# Fitting a minibinder to a DUF952 protein

The surface we are looking at belongs to a DUF952 domain-containing protein. It runs from strands near the two ends of the chain across to the C-terminal helix, and is largely hydrophobic, with charged residues around it. A helical minibinder of 73 residues covers it.

The target sequence: MSIILHIARRQDWEASVPYGYYEPDSLDTDGFIHCSTIGQTVDIANQFYANQQDLVLLCIDKYQTEAEVKYEVPACAGDEWAGSLFPRIYGPLNLSAVVLVVEFVPGEDGMFKLPAEIGWLIASLN

The starting binder: NEIELLERFSKYMNPNLFSFLLRELFPGIDDKEASDAREEFKKELEKIKDPKEKFALFMRFLEDYKEKYKKKQ

Predicted starting complex, target first:
């Protein structure tokens, strides 16, 4: 599966559309855009984004990105994510690599679930 | 419900999704063919405002290409 996911604020995504590139603050602070696999995304959202509103998921074809994509273990090797490889985009994200954008809202319990649109995308590849 | 899913899907309908699916479903497609197909889909998509029609257009284009690819096999 060539799809990797990025959790973005709706405002940041919408601001990027006229320019054709998405450049979140993590490019300045960390040197890359934080992404996740489809299997990782819900757990990451519930751990770090719980109760946050106005988020979107960017579904990215990693083979269409202009910047390099690397799979790397988080720097804190001793935490719950030690040994897990996370996709990272080392540069601005060209919007031509974004194939689907979906609303990513928490349920009534404040917890996220995989959006139905992603389920449809997976099913379409079978 | 199904209507709400179709409306959300078509709100974010992106021509890049079509070319992505073509590349994933038909490994023999080259980049120019996928790009040309995306542009043709984009032109037709821009003529439609109704979410149900947008989704129907997407499914029709995908099915037409599946048939085209079978004939090449």
């Amino acid at each position: 599966m060539s799809i990797i996911l990025h959790i973005a604020r709706r405002q940041d995504w919408e601001a990027s559309v006229p320019y054709g590139y998405y450049e979140p603050d993590s490019l300045d602070t960390d040197g890359f855009i934080h992404c996740s696999t489809i299997g990782q995304t819900v757990d990451i959202a519930n751990q770090f984004y719980a109760n946050q509103q106005d988020l979107v998921l960017l579904c990215i074809d990693k083979y269409q990105t202009e910047a390099e994509v690397k799979y790397e273990v988080p720097a804190c090797a001793g935490d719950e994510w030690a040994g897990s490889l996370f996709p990272r985009i080392y540069g601005p994200l060209n919007l031509s690599a974004v194939v689907l954008v979906v609303e990513f809202v928490p349920g009534e319990d404040g917890m996220f679930k995989l959006p139905a649109e992603i389920g449809w995308l997976i099913a379409s590849l079978n | 419900n199904e209507i709400e899913l179709l409306e959300r899907f078509s709100k974010y309908m992106n021509p890049n999704l079509f070319s992505f699916l073509l590349r994933e479903l038909f490994p023999g497609i080259d980049d120019k063919e996928a790009s040309d197909a995306r542009e043709e889909f984009k032109k037709e998509l821009e003529k439609i405002k109704d979410p149900k029609e947008k989704f129907a257009l997407f499914m029709r284009f995908l099915e037409d290409y599946k048939e085209k690819y079978k004939k090449k096999q």

Every structure and every effect on binding here comes from computation, not experiment. We compare each mutant with the current lead, initially the starting binder.

## 1. Position 16

The predicted outcome of asparagine 16 to arginine is a loss of binding. In the binder's second helix, Asn16 hydrogen-bonds to the backbone of target Ser96 and Val98. Arginine keeps the Val98 bond but loses the other, along with packing on target Val99. A short amide probably fits this backbone better, and Asn16 stays.

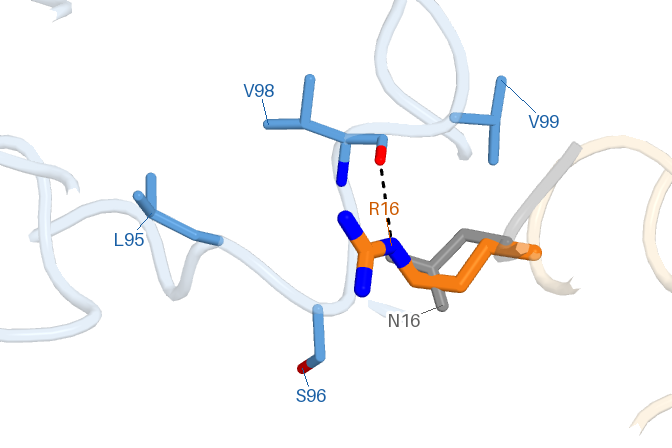
Asparagine 16 to arginine beside Ser96, Val98 and Val99, with the old side chain gray, the new one orange and target residues blue. Each close-up shows one of several predicted models, with close polar atoms joined by dashes; the text goes by what most predictions agree on, which may be fewer bonds.

## 2. Positions 17 and 20

My guess from the modelling is that leucine 17 to isoleucine with phenylalanine 20 to methionine weakens binding greatly. Both sit in the second helix, where Leu17 only grazes the target and Phe20 rests on target Ile3, Asp61, Val99, Leu121 and Leu125. The mutant cannot be placed reliably. Losing the ring is a plausible cause, though we cannot separate the substitutions, and neither is kept.

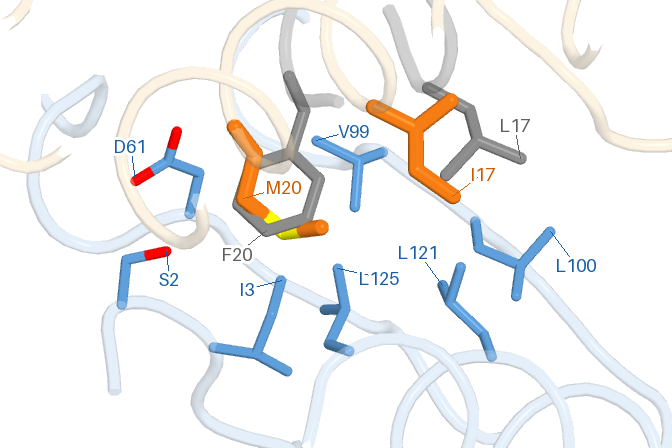
Leucine 17 to isoleucine and phenylalanine 20 to methionine, with target Ile3, Val99, Leu121 and Leu125.

## 3. Position 14

For this binder, asparagine 14 to leucine is predicted to be binding-neutral. This loop residue gives up its hydrogen bond to the backbone of target Val98, and leucine finds no lasting contact. Binder Met13 now lies against target Val98 and Val99, perhaps compensating. The lead is unchanged.

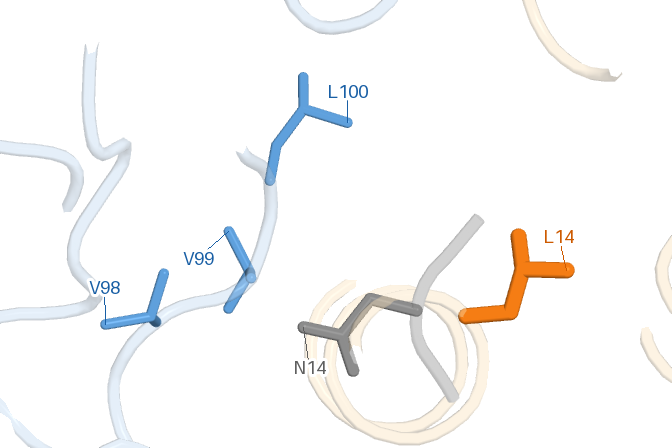
Asparagine 14 to leucine near target Val98, Val99 and Leu100.

## 4. Positions 9 and 12

If phenylalanine 9 to methionine and tyrosine 12 to serine are introduced into the first helix, binding is expected to improve greatly. Met9 retains the ring's contacts with target Glu117 and Trp120, though not Leu100. Tyr12 hydrogen-bonds to target Arg10 and touches Val101 and Glu103, whereas Ser12 bonds to the Val101 backbone. Slimmer side chains may let the helix settle better. The pair shares the credit and becomes the current lead.

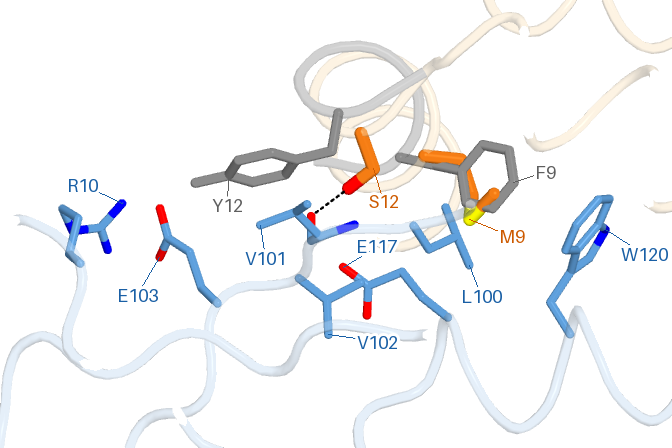
Phenylalanine 9 to methionine and tyrosine 12 to serine, with target Arg10, Val101, Glu117 and Trp120.

## 5. Position 5

The computed outcome of leucine 5 to methionine is no real change in binding. From the first helix, leucine contacts target Ala116 and Glu117, and the longer methionine also reaches Trp120. The extra reach brings no evident benefit, so we keep Leu5.

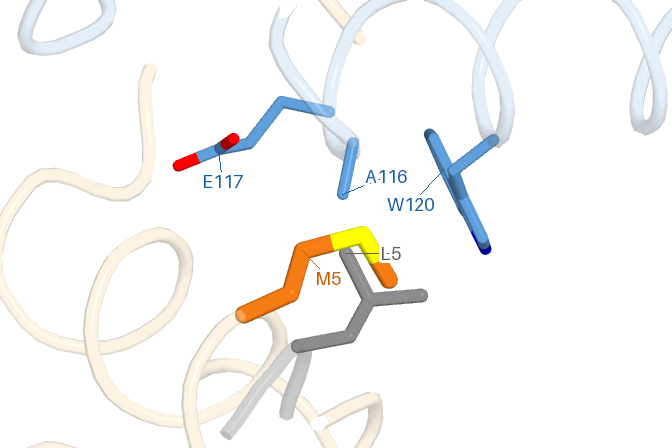
Leucine 5 to methionine beside target Ala116, Glu117 and Trp120.

## 6. Positions 5 and 12

My prediction is that leucine 5 to valine with serine 12 to tyrosine weakens binding. Val5 trades target Glu117 for Trp120. Tyr12 spreads over target Leu100, Val101, Val102 and Glu117, but forfeits serine's backbone hydrogen bond. That bond may be worth more than the packing, although valine could equally be responsible. We drop both.

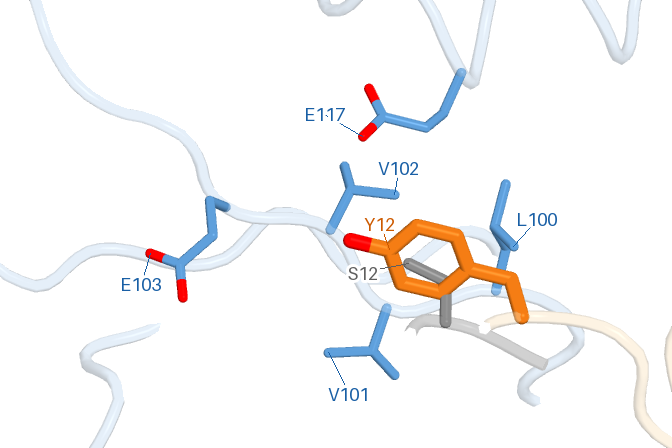
Serine 12 to tyrosine against target Leu100, Val101, Val102 and Glu117.

## 7. Positions 24 and 55

For this binder, glutamate 24 to lysine with phenylalanine 55 to leucine sharply hinders predicted binding. Despite its reversed charge, Lys24 keeps the contacts with target Ser2 and Leu125. In the fourth helix, Leu55 loses the ring's contact with target Trp120, while binder Arg23 loses its salt bridge to target Asp61. Either loss could matter, and the lead stands.

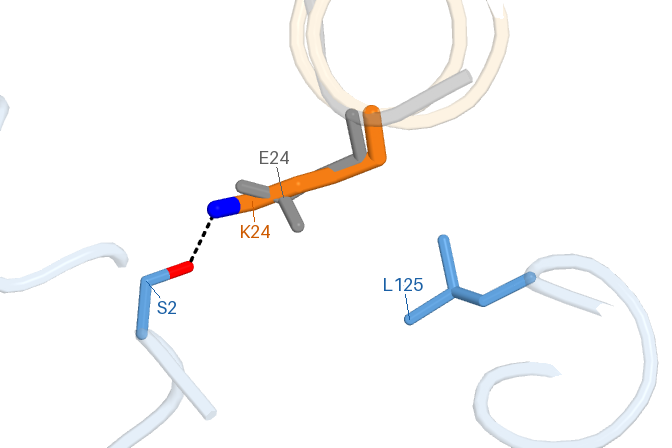
Glutamate 24 to lysine beside target Ser2 and Leu125.

## 8. Positions 5 and 25

If leucine 5 to isoleucine and leucine 25 to valine go in together, binding is predicted to weaken greatly. Ile5 exchanges target Glu117 for Trp120, and Val25, in the second helix, loses a faint contact with target Ser124 and Leu125. These small shifts hardly explain the result, though side chains branched near the backbone can destabilize helices. Neither is retained.

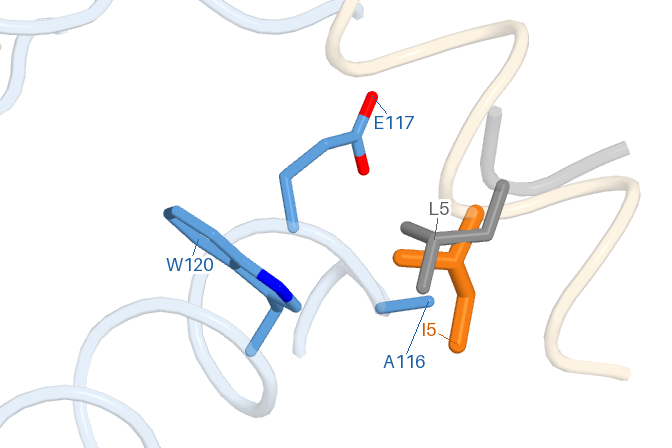
Leucine 5 to isoleucine with target Ala116, Glu117 and Trp120.

## 9. Positions 5 and 20

The modelled outcome of leucine 5 to valine with phenylalanine 20 to lysine is a large loss of binding. No dependable complex emerges, so we cannot read new contacts. Lysine would bring a charge among target Ile3, Val99 and Leu125, which seems the likelier problem, but valine may contribute. We discard both.

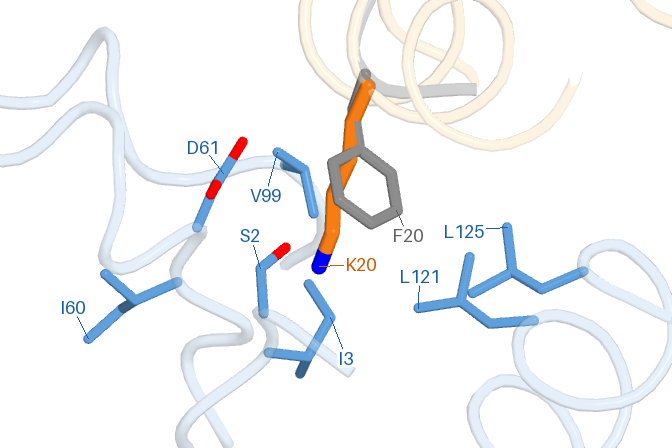
Phenylalanine 20 to lysine, laid onto the earlier design's pose, near target Ile3, Asp61, Val99 and Leu125.

## 10. Position 17

I expect that leucine 17 to alanine weakens binding greatly. Both side chains touch target Val99, so the direct contacts offer little explanation. Several other binder residues shift their contacts, suggesting that leucine's bulk supports the surrounding packing. Leu17 stays.

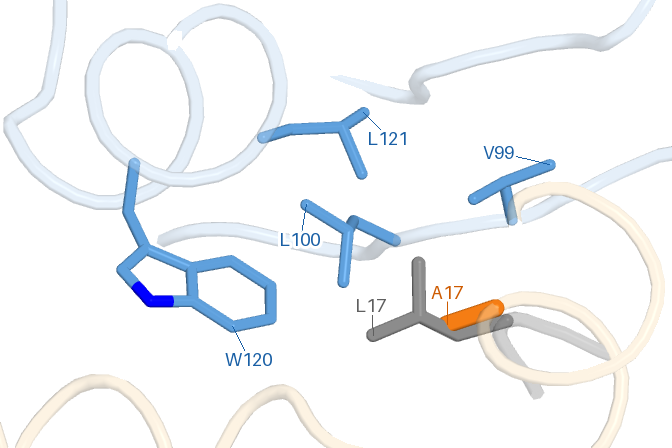
Leucine 17 to alanine among target Val99, Leu100, Trp120 and Leu121.

## 11. Position 21

For this binder, leucine 21 to phenylalanine helps predicted binding. In the current lead, this second-helix leucine contacts only target Leu125. The ring extends across Trp120, Leu121, Ser124 and Leu125, and binder Phe20 picks up target Met1. Fuller coverage of the target's hydrophobic helix face probably explains the gain, and this mutant takes the lead.

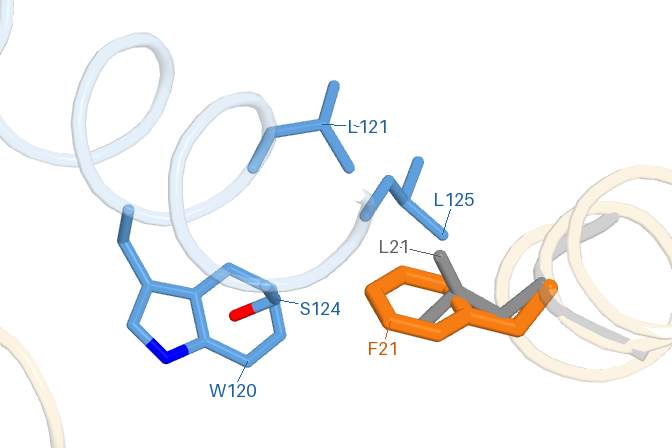
Leucine 21 to phenylalanine against target Trp120, Leu121, Ser124 and Leu125.

## 12. Positions 23 and 24

If arginine 23 to glutamine and glutamate 24 to tryptophan are introduced, we expect binding to weaken greatly. In the lead, Arg23 pairs with target Asp61 and Glu24 hydrogen-bonds to target Ser2. The mutant has no trustworthy placement. Glutamine cannot form a salt bridge and tryptophan may crowd this edge, so either could be responsible. We keep neither.

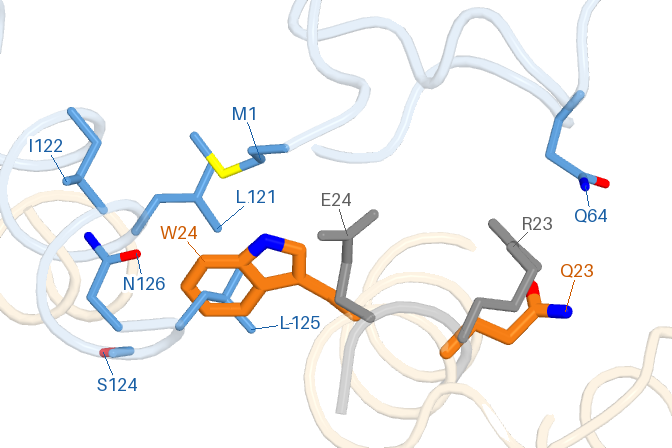
Arginine 23 to glutamine and glutamate 24 to tryptophan, laid onto the earlier design's pose, near target Met1, Gln64 and Leu125.

## 13. Position 20

The predicted outcome of phenylalanine 20 to alanine is a large loss of binding. Alanine still touches target Asp61 but loses Met1, Ile3, Val99, Leu121 and Leu125. Binder Asn16 also loses its bonds to the backbone of target Leu95 and Val98. This lone substitution suggests that the ring anchors the second helix, and Phe20 remains.

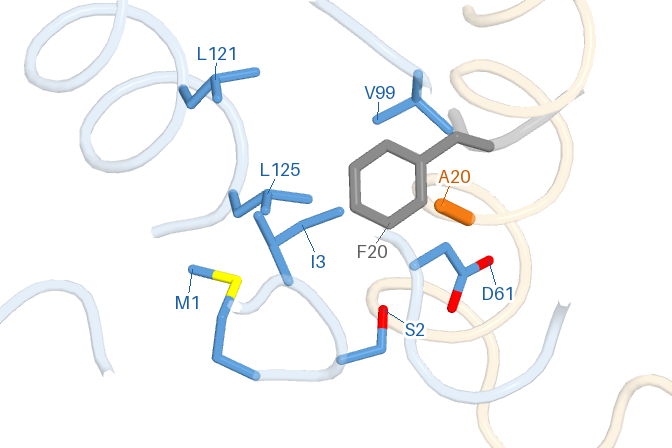
Phenylalanine 20 to alanine among target Met1, Ile3, Asp61, Val99, Leu121 and Leu125.

## 14. Positions 5 and 6

My guess from the models is that leucine 5 to methionine with leucine 6 to isoleucine strengthens binding. Met5 again adds target Trp120, while neither residue at position 6 holds a contact with the target. Methionine alone is neutral in mutant 5, so the gain may involve Ile6 indirectly, or the Phe21 now present. The pair becomes our current lead.

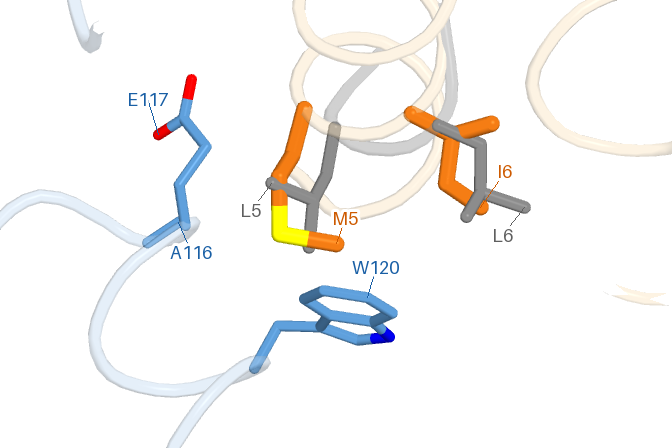
Leucine 5 to methionine and leucine 6 to isoleucine, with target Ala116, Glu117 and Trp120.

## 15. Positions 5 and 24

For this binder, methionine 5 to leucine with glutamate 24 to methionine is computed to be binding-neutral. Leu5 loses target Glu117, and Met24 keeps target Leu125 but loses Met1 and the Ser2 hydrogen bond. A salt bridge from binder Lys11 to target Glu103 may compensate. The Ser2 bond looks dispensable here, but the lead does not change.

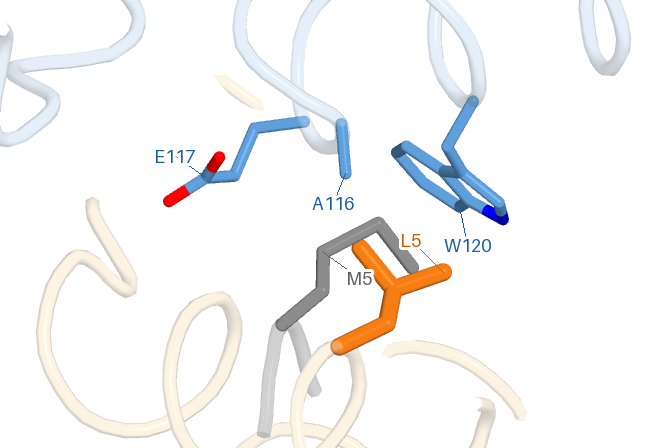
Methionine 5 to leucine beside target Ala116, Glu117 and Trp120.

## 16. Positions 17 and 24

If leucine 17 to valine and glutamate 24 to tyrosine are introduced, predicted binding weakens greatly. Val17 keeps target Val99 but swaps Trp120 for Leu100. Tyr24 leaves target Met1 and Ser2 and hydrogen-bonds to the Leu125 backbone. Shrinking position 17 echoes the alanine result, although tyrosine may also cost something. Both are set aside.

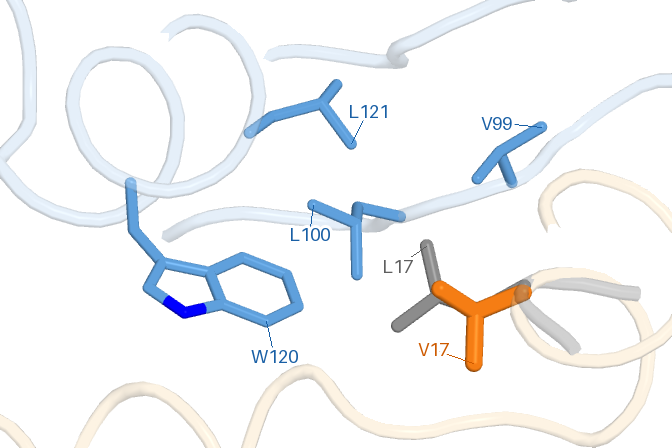
Leucine 17 to valine among target Val99, Leu100, Trp120 and Leu121.

## 17. Positions 20 and 21

The expected outcome of phenylalanine 20 to isoleucine with phenylalanine 21 to isoleucine is a large loss of binding. The rings together cover the target from Ile3 and Val99 to Trp120 and Leu125, and without them no convincing complex forms. Isoleucine is hydrophobic too, so size and shape probably matter. Both rings stay.

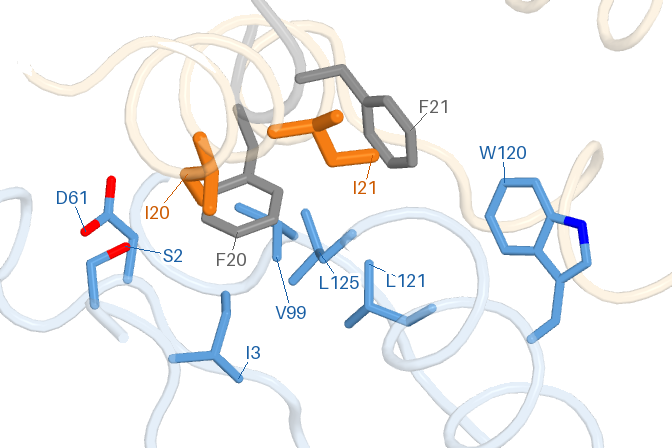
Phenylalanines 20 and 21 to isoleucine, with target Ile3, Val99, Trp120, Leu121 and Leu125.

## What this target wants

The best design is mutant 14, with a confidently modelled interface and predicted binding far better than at the start. It carries the substitutions to Met5, Ile6, Met9, Ser12 and Phe21.

Its sequence: NEIEMIERMSKSMNPNLFSFFLRELFPGIDDKEASDAREEFKKELEKIKDPKEKFALFMRFLEDYKEKYKKKQ

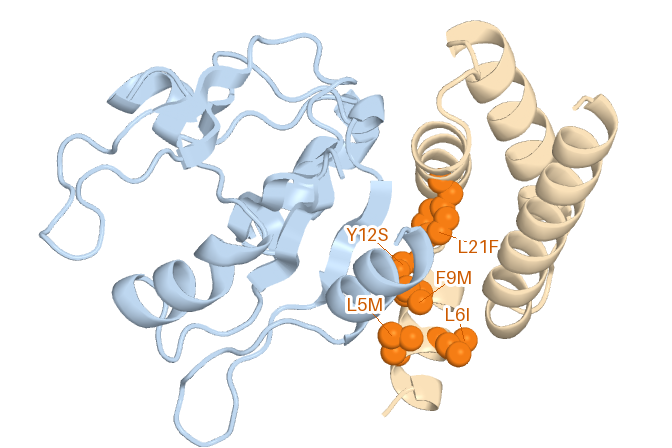
The final complex, with the target pale blue, the binder pale orange and side chains that differ from the start as orange spheres.

The predictions favor a hydrophobic center, with binder Phe20 over target Ile3, Val99 and Leu125, Phe21 along the target's C-terminal helix, and Leu17 in support. Around target Trp120 they favor Met9, tested together with a small Ser12, and methionine or leucine at position 5. The binder's Phe55 and Phe58 touch the same tryptophan.

At the edges, the favored design has Asn16 bonding to the target's backbone, Arg8 paired with target Glu117 and Arg23 with target Asp61, though neither salt bridge is tested alone. Position 14 tolerates leucine, and position 24 appears to accept methionine.

The predictions argue against shrinking positions 17 or 20, and against arginine at 16. On the weaker evidence of paired substitutions, they also discourage valine or isoleucine at 5, and lysine or a large aromatic at 24.